# Antibody variants against an archaeal tetratricopeptide repeat protein

Target, a tetratricopeptide repeat protein from Archaea: MTGLFGKKSNKKESSVRNQMKELRKLVKDKQYDKAIKVGDGILRKTPHNHDVHFIIGGIYYMRGKLKTALIHFDEALKIGEYDPDVLLLKANAHFKLGQIKDSIASCEKLKEIDPKNKSLKELESKIQQRNKN

Starting antibody Fv, numbered sequentially along each chain: VH: EVQLQESGPSLVKPSQTLSLTCSVTGDSFTSNYWSWIRKFPGNKLEYMGYINSSGSTYYHPSLKSRISITRDTSKNQHYLQLSSVTTEDTATYYCANYYLDYWGEGTLVTVSA VL: DIVLTQSPATLSVTPGDSVSLSCRASQSIKMSLHWYQQKSHESPRLLIKYAFELMSGIPSRFSGSGSGTDFTLSINSVETEDFGMYFCQQSSKLLYTFGGGTKLEIK

Predicted complex (target, then binder):
């Protein structure tokens, strides 16, 4: 009754589902170059995939490719506007790029969710210190 | 793997305070944002609010005068208090994370004289 | 507040049928719409997030579509284990809201 040998196949959906499973395994195993390639493949099929943008953006962020990371974080935030993890990464990425106005904007959005966030306070302190120097 | 479990009394008298505990296990790297949701008889779900990593809270406006969500991070627990309950507060109460992809098993609380 | 209207309230089907459940939002929520299944005596289970992103471990017969205000959960060839309640939920605004649910029951 399982249909193991039948013609039951939604190839596009099944392919993306299998690719997501592979992507998460590659990230867990820290195979980031392969993860990016798999993620790019998923995005060609599903360009508005929130989790893929978050994962791939996170990889680029850890590698210091901050402009590329921000492209992915912005796509994720178009899909899930109130994602505190993405907002914090975006704020930090902008800060590291010297884009202080954009960093502050992301911090203000995060304050709607968590106004006393410790990482937010630390980043705001760094912003103030940078302006004194 | 994150696991959540609600605990507390299953019967509360009108005008008393409903108090529940959510215990979180198996999570050392996920968000510190914890939600409470309830399901009324008749299958209506209501998002009650959350507590964030800093201890700040967001509450459903209709509950704001009666609800308190607190936490003890050293115990990996968060708590719901709902004061001045009536029979209309009879529901199954769930704790969950912020993204609502991890839910506790739920606990039925009956408010009855 | 964003109101989610689910229809129909009850859907009676025979196993093997394909069905579609509707969720309409009172204002655009873009793709911030999520689908849950709740069987008797169980907690809600997230099936689909962000309109179409199928959660790990959920059978491929489930799919989601839509954006803006009109969203659909589709089940291709309903199985007996699929009967239960289905809820949509929005995360476009901080006050998360749920639809009133659709009961999927055996005919």
């Amino acid at each position: 009754m399982t249909g193991l040998f039948g013609k039951k196949s939604n190839k596009k959906e099944s392919s993306v589902r299998n690719q997501m499973k592979e992507l998460r395994k590659l990230v867990k195993d820290k195979q980031y170059d392969k993860a990016i390639k798999v993620g790019d493949g998923i995005l060609r099929k599903t360009p508005h995939n929130h989790d893929v943008h978050f994962i791939i953006g996170g990889i680029y962020y850890m590698r210091g490719k901050l402009k590329t990371a921000l492209i992915h974080f912005d796509e994720a935030l178009k899909i899930g506007e109130y994602d505190p993890d993405v907002l914090l990464l975006k704020a930090n990425a902008h800060f590291k790029l010297g884009q202080i106005k954009d960093s502050i904007a992301s911090c203000e959005k995060l304050k709607e969710i968590d106004p006393k966030n410790k990482s937010l306070k630390e980043l705001e302190s760094k912003i103030q210190q940078r302006n004194k120097n | 793997e994150v696991q959540l479990q609600e605990s507390g009394p299953s019967l509360v008298k009108p005008s008393q305070t409903l108090s529940l505990t959510c215990s979180v296990t198996g999570d050392s790297f996920t968000s510190n944002y914890w939600s409470w949701i309830r399901k009324f008889p008749g299958n209506k779900l209501e998002y009650m609010g959350y507590i964030n990593s800093s201890g700040s809270t967001y509450y459903h406006p209709s509950l704001k005068s009666r609800i308190s969500i607190t936490r003890d991070t050293s115990k990996n627990q968060h708590y719901l208090q709902l004061s001045s309950v009536t029979t209309e507060d009879t529901a199954t109460y769930y704790c969950a994370n912020y993204y609502l992809d991890y839910w506790g098993e739920g606990t039925l609380v009956t408010v009855s004289a | 507040d964003i109101v989610l209207t689910q229809s129909p309230a009850t859907l009676s089907v025979t196993p093997g049928d394909s069905v579609s459940l509707s969720c309409r939002a009172s204002q655009s929520i873009k793709m911030s719409l999520h689908w849950y299944q709740q069987k008797s005596h169980e907690s809600p289970r997230l099936l689909i997030k962000y309109a179409f992103e199928l959660m790990s471990g959920i059978p491929s017969r489930f799919s989601g579509s839509g954006s803006g205000t009109d969203f659909t959960l589709s089940i291709n060839s309903v199985e007996t284990e699929d009967f239960g309640m289905y809820f949509c939920q929005q995360s476009s605004k901080l006050l998360y809201t749920f639809g009133g649910g659709t009961k999927l029951e055996i005919k």

All structures and binding outcomes here are computed predictions, not measurements.

## Trial 1: Heavy-chain S54T

The predicted verdict on heavy-chain S54T is an impaired binder. In CDR-H2, serine hydrogen-bonds to target D114, whereas threonine rests against target K118. Heavy-chain Y33 also loses its packing on target I113. The extra methyl group may shift the loop. The starting design remains the parent sequence.

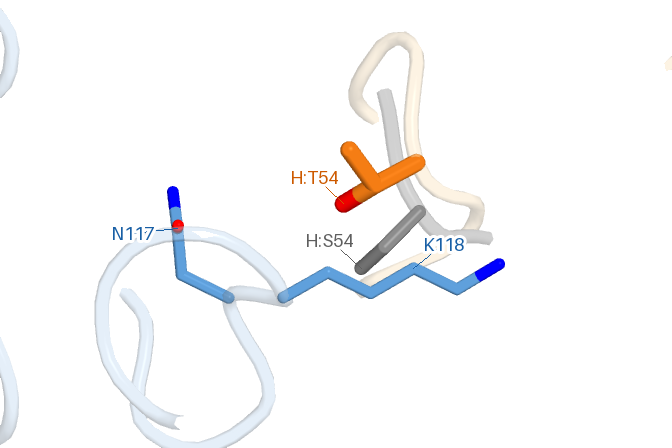
Heavy-chain S54T near target N117 and K118, with the old binder laid onto the new pose (old side chain gray, new orange, target blue). In every panel, a dashed line is a polar contact in that particular model; the text goes by what most predictions agree on, which may be fewer bonds.

## Trial 2: Heavy-chain Y33F

In this binder, heavy-chain Y33F boosts predicted binding. The CDR-H1 tyrosine packs on target P84, I113 and D114 and hydrogen-bonds to D114. Phenylalanine keeps only the P84 and D114 packing, and heavy-chain S54 also loses its bond to D114. These losses do not explain the gain, though shedding a partly buried hydroxyl might. Y33F joins the parent sequence.

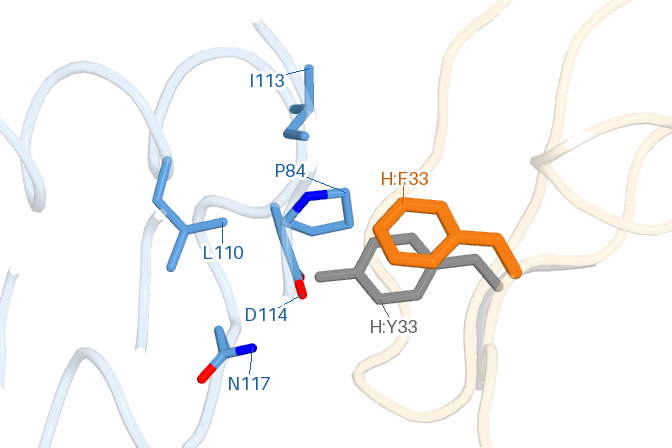
Heavy-chain Y33F with target P84, I113 and D114.

## Trial 3: Light-chain F52L

The binder bearing light-chain F52L is expected to stick less well than the parent sequence. The CDR-L2 phenylalanine lies against target T46 and H48, while leucine finds no lasting contact. Reaching this target loop probably takes the larger, flat ring, so F52 stays.

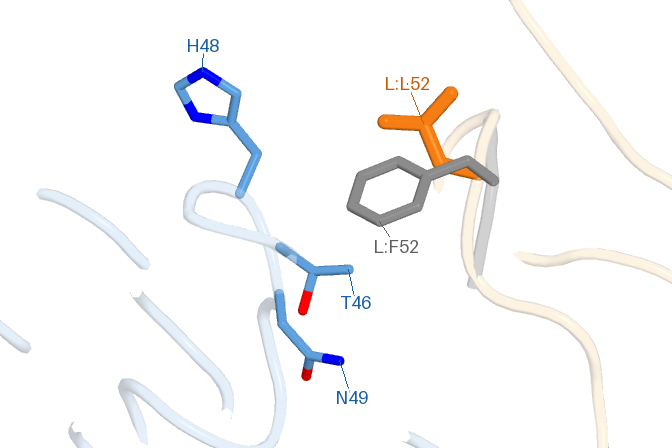
Light-chain F52L with target T46, H48 and N49.

## Trial 4: Heavy-chain S56Y and light-chain S92I

Heavy-chain S56Y with light-chain S92I yields a severely impaired binder in the prediction. S56 in CDR-H2 hydrogen-bonds to target D114 and the K116 backbone, while S92 in CDR-L3 grazes target E81 and Y82. The variant cannot be placed reliably on the target. Either larger side chain could crowd the interface, and both are discarded.

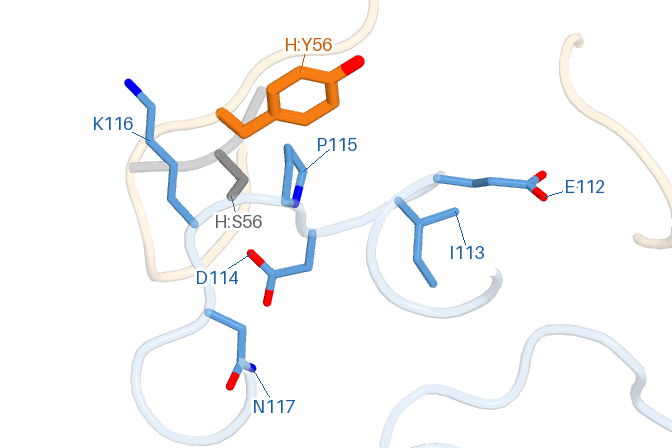
Heavy-chain S56Y beside target residues E112 through N117.

## Trial 5: Light-chain S92F

On its own, light-chain S92F sharply reduces predicted binding. Again no dependable complex emerges. Although serine only brushes target E81 and Y82, there may be little room for a bulky hydrophobic group here, which would also fit the result with isoleucine. S92 stays.

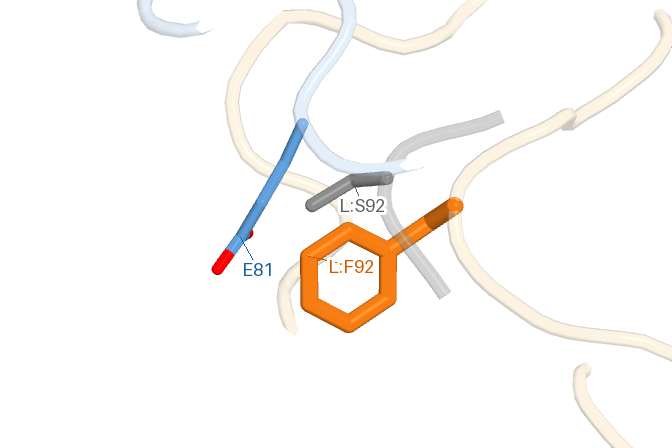
Light-chain S92F near target E81.

## Trial 6: Light-chain L54E

The binder bearing light-chain L54E is predicted to stick better than the parent sequence. Leucine at this CDR-L2 position has no stable partner, but glutamate forms a salt bridge with target R17. Light-chain K49 also moves away from the like charge of target R24. The new charge pair likely accounts for the gain, and L54E is carried forward.

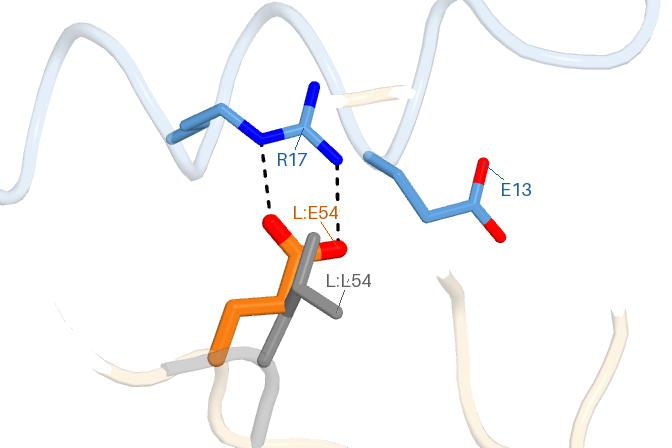
Light-chain L54E with target E13 and R17.

## Trial 7: Heavy-chain G55R and light-chain E53N

The computed verdict on heavy-chain G55R with light-chain E53N is a much weaker binder. Arginine gains no steady partner where glycine skimmed target K116, and neighboring heavy-chain S56 loses its hold on target D114 and K116.

Light-chain E53 packs on target N49 and H50 and hydrogen-bonds to the H50 and D51 backbone. Asparagine removes the like charge near D51 but offers only a hydrogen bond to N49. Either set of losses could be responsible, and neither replacement is kept.

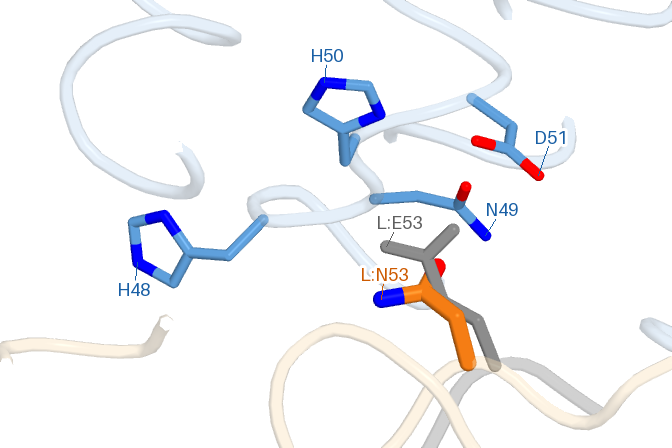
Light-chain E53N with target H48, N49, H50 and D51.

## Trial 8: Heavy-chain S31L and light-chain L94W

Together, heavy-chain S31L and light-chain L94W greatly reduce modelled binding. Leucine gives heavy-chain position 31 a new contact with target P84, but tryptophan loses the packing of light-chain L94 on target I113. CDR-H2 contacts also rearrange: N52 gains a bond to the target I113 backbone, Y50 loses one, and S56 releases target D114. The cause cannot be assigned to either replacement, and both are dropped.

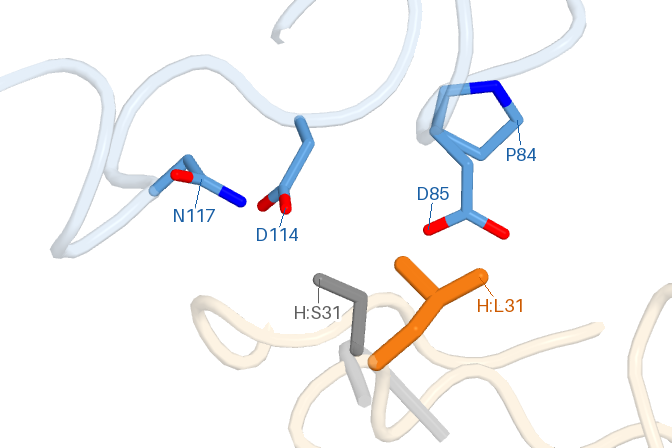
Heavy-chain S31L with target P84, D85, D114 and N117.

## Trial 9: Light-chain K49V

The binder bearing light-chain K49V is expected to stick far worse than the parent sequence. This framework lysine forms a salt bridge with target D51. Short, uncharged valine cannot, and the variant has no credible binding arrangement. The bridge appears to be an anchor, so K49 stays.

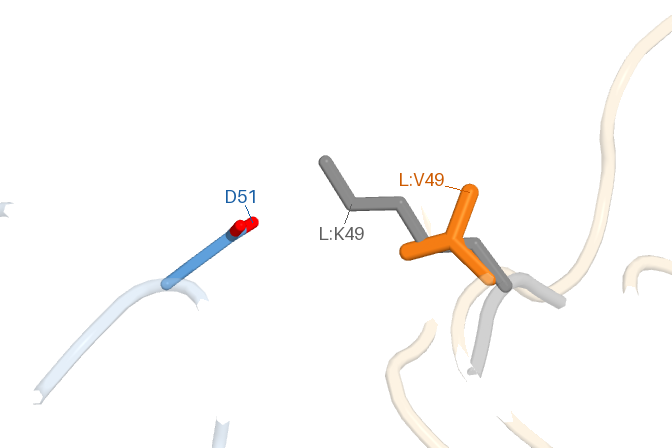
Light-chain K49V near target D51.

## Trial 10: Heavy-chain S54T

Repeated on the current parent sequence, heavy-chain S54T gives a badly impaired binder in the prediction. Serine and threonine both pack on target K116, but with threonine, heavy-chain S56 loses its bonds to target D114 and the K116 backbone. As in trial 1, the branched side chain may displace the loop. Serine is retained.

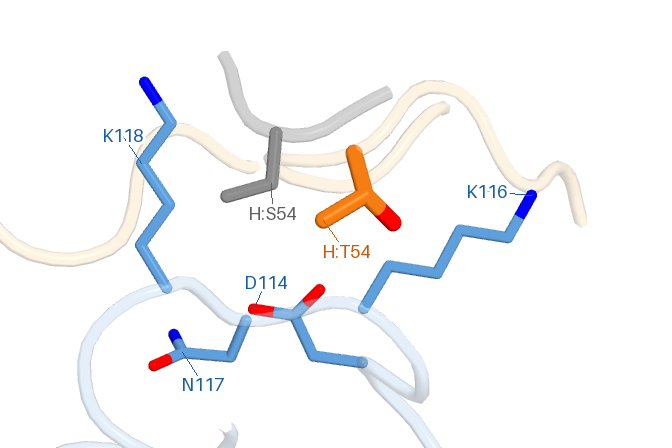
Heavy-chain S54T with target D114, K116, N117 and K118.

## Trial 11: Light-chain K49M and E54Q

In this binder, light-chain K49M and E54Q steeply reduce predicted binding. Both roughly preserve size while removing charge, ruling out the salt bridges to target D51 and R17. No trustworthy complex results. This suggests that shape cannot substitute for charge, although the two effects are not separated. The parent sequence is unchanged.

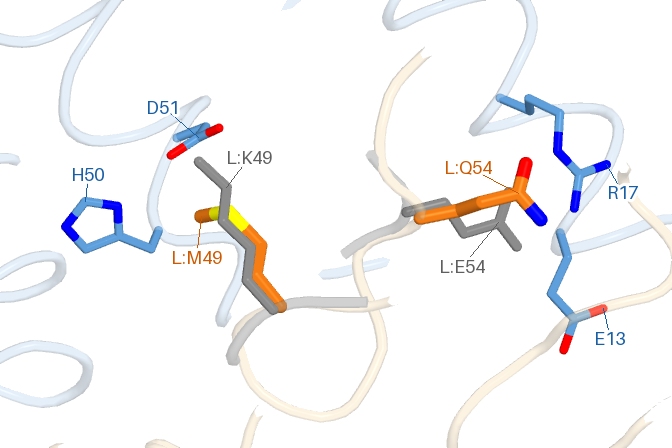
Light-chain K49M and E54Q, laid onto the earlier design's pose, with target E13, R17, H50 and D51.

## Trial 12: Heavy-chain N52S

The binder bearing heavy-chain N52S is modelled as sticking better than the parent sequence. Serine keeps asparagine's hydrogen bond to target D114. Elsewhere in the heavy chain, the S31 backbone now bonds to target D85, F33 packs on target I113 and S56 on target P115, though light-chain L94 leaves I113. The shorter side chain may let the heavy-chain loops settle closer. N52S is adopted.

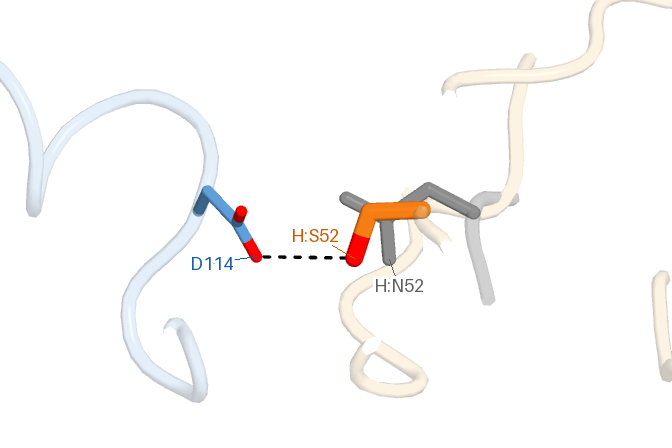
Heavy-chain N52S with target D114.

## Trial 13: Heavy-chain S31R

The predicted verdict on heavy-chain S31R is a weaker binder. Arginine makes no lasting contact, and this position's backbone bond to target D85 disappears. Heavy-chain Y99 loses target P84 and D85, and heavy-chain F33 loses target I113. A new salt bridge between light-chain K30 and target E81 apparently cannot compensate for the shift. S31 stays.

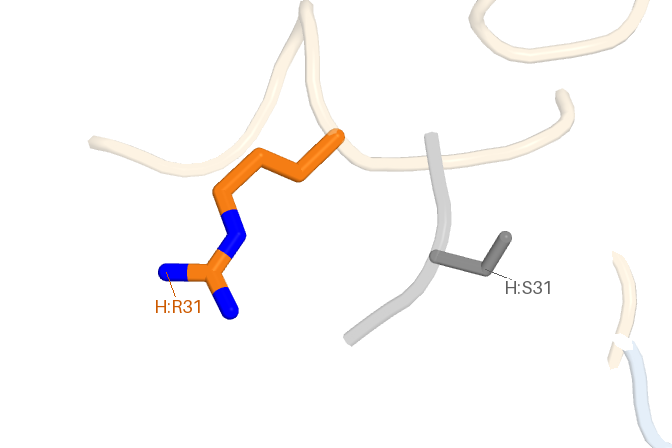
Heavy-chain S31R, with the old binder laid onto the new pose and no target residue close enough to draw.

## Trial 14: Heavy-chain T30R and light-chain M31L

Heavy-chain T30R and light-chain M31L together boost predicted binding. In CDR-H1, threonine hardly reaches target D85, whereas arginine forms salt bridges with target D83 and D85 and packs on target F54. In CDR-L1, leucine sits against target I79, which methionine only grazed. Light-chain F52 loses target H48. Both replacements suit their surroundings, one acidic and one hydrophobic, so either may contribute. Both enter the parent sequence.

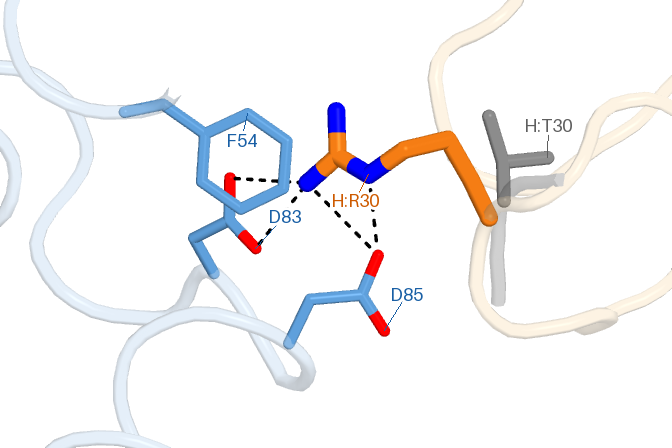
Heavy-chain T30R with target F54, D83 and D85.

## Trial 15: Light-chain E54L

The binder bearing light-chain E54L is expected to stick worse than the parent sequence. Restoring leucine reduces the salt bridge with target R17 to a glancing touch, and heavy-chain contacts with target P84, I113 and K118 also loosen. This reversal of trial 6 supports a role for the negative charge. E54 stays.

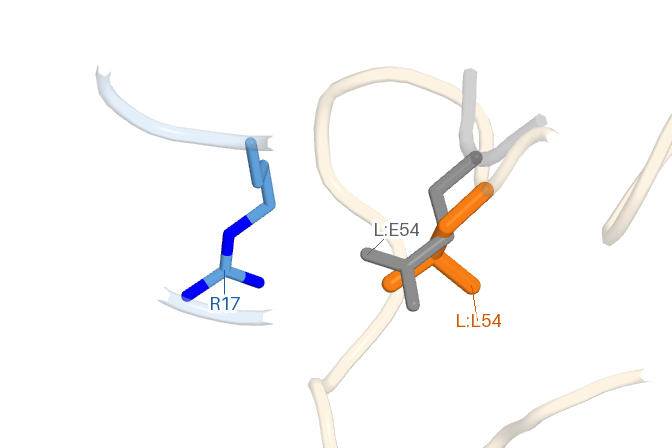
Light-chain E54L near target R17.

## Trial 16: Heavy-chain Y50K

In this binder, heavy-chain Y50K leaves predicted binding about the same. Tyrosine hydrogen-bonds to the target I113 backbone, while lysine scarcely meets that residue. New packing by heavy-chain Y98 on I113 and light-chain L94 on target Y82 may offset this and other losses. With no clear gain, Y50 stays.

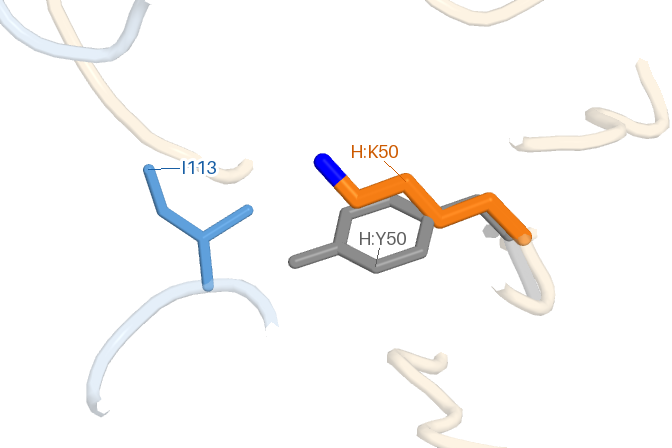
Heavy-chain Y50K near target I113.

## The final design

The best design comes from trial 14 and carries heavy-chain T30R, Y33F and N52S with light-chain M31L and L54E. It is predicted to bind far better than the starting design, with a confidently modelled interface.

Final sequence: VH: EVQLQESGPSLVKPSQTLSLTCSVTGDSFRSNFWSWIRKFPGNKLEYMGYISSSGSTYYHPSLKSRISITRDTSKNQHYLQLSSVTTEDTATYYCANYYLDYWGEGTLVTVSA VL: DIVLTQSPATLSVTPGDSVSLSCRASQSIKLSLHWYQQKSHESPRLLIKYAFEEMSGIPSRFSGSGSGTDFTLSINSVETEDFGMYFCQQSSKLLYTFGGGTKLEIK

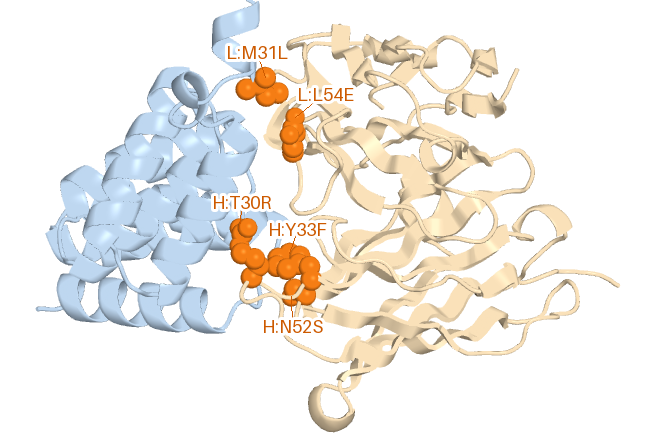
The final complex, with the target pale blue, the binder pale orange and side chains that differ from the start as orange spheres.

## What this target wants from a binder

The predictions favor precisely placed charges: light-chain K49 opposite target D51, and light-chain E54 opposite target R17. Heavy-chain R30 complements target D83 and D85, although its benefit is seen only together with light-chain L31, which covers target I79.

They also favor aromatic packing, with heavy-chain F33 over target P84, I113 and D114, and light-chain F52 against target T46. Heavy-chain Y98 and Y99 contact target Y82 through D85, while light-chain Y50 and E53 meet the region around target H50, but none is tested alone. Along target D114 through K118, small hydrogen-bonding serines at heavy-chain 52, 54 and 56 appear to fit well. Heavy-chain 50 tolerates lysine as well as tyrosine.

The predictions argue against removing the light-chain salt bridges, shrinking light-chain F52, branching at heavy-chain 54, or adding bulk at light-chain 92 or heavy-chain 31.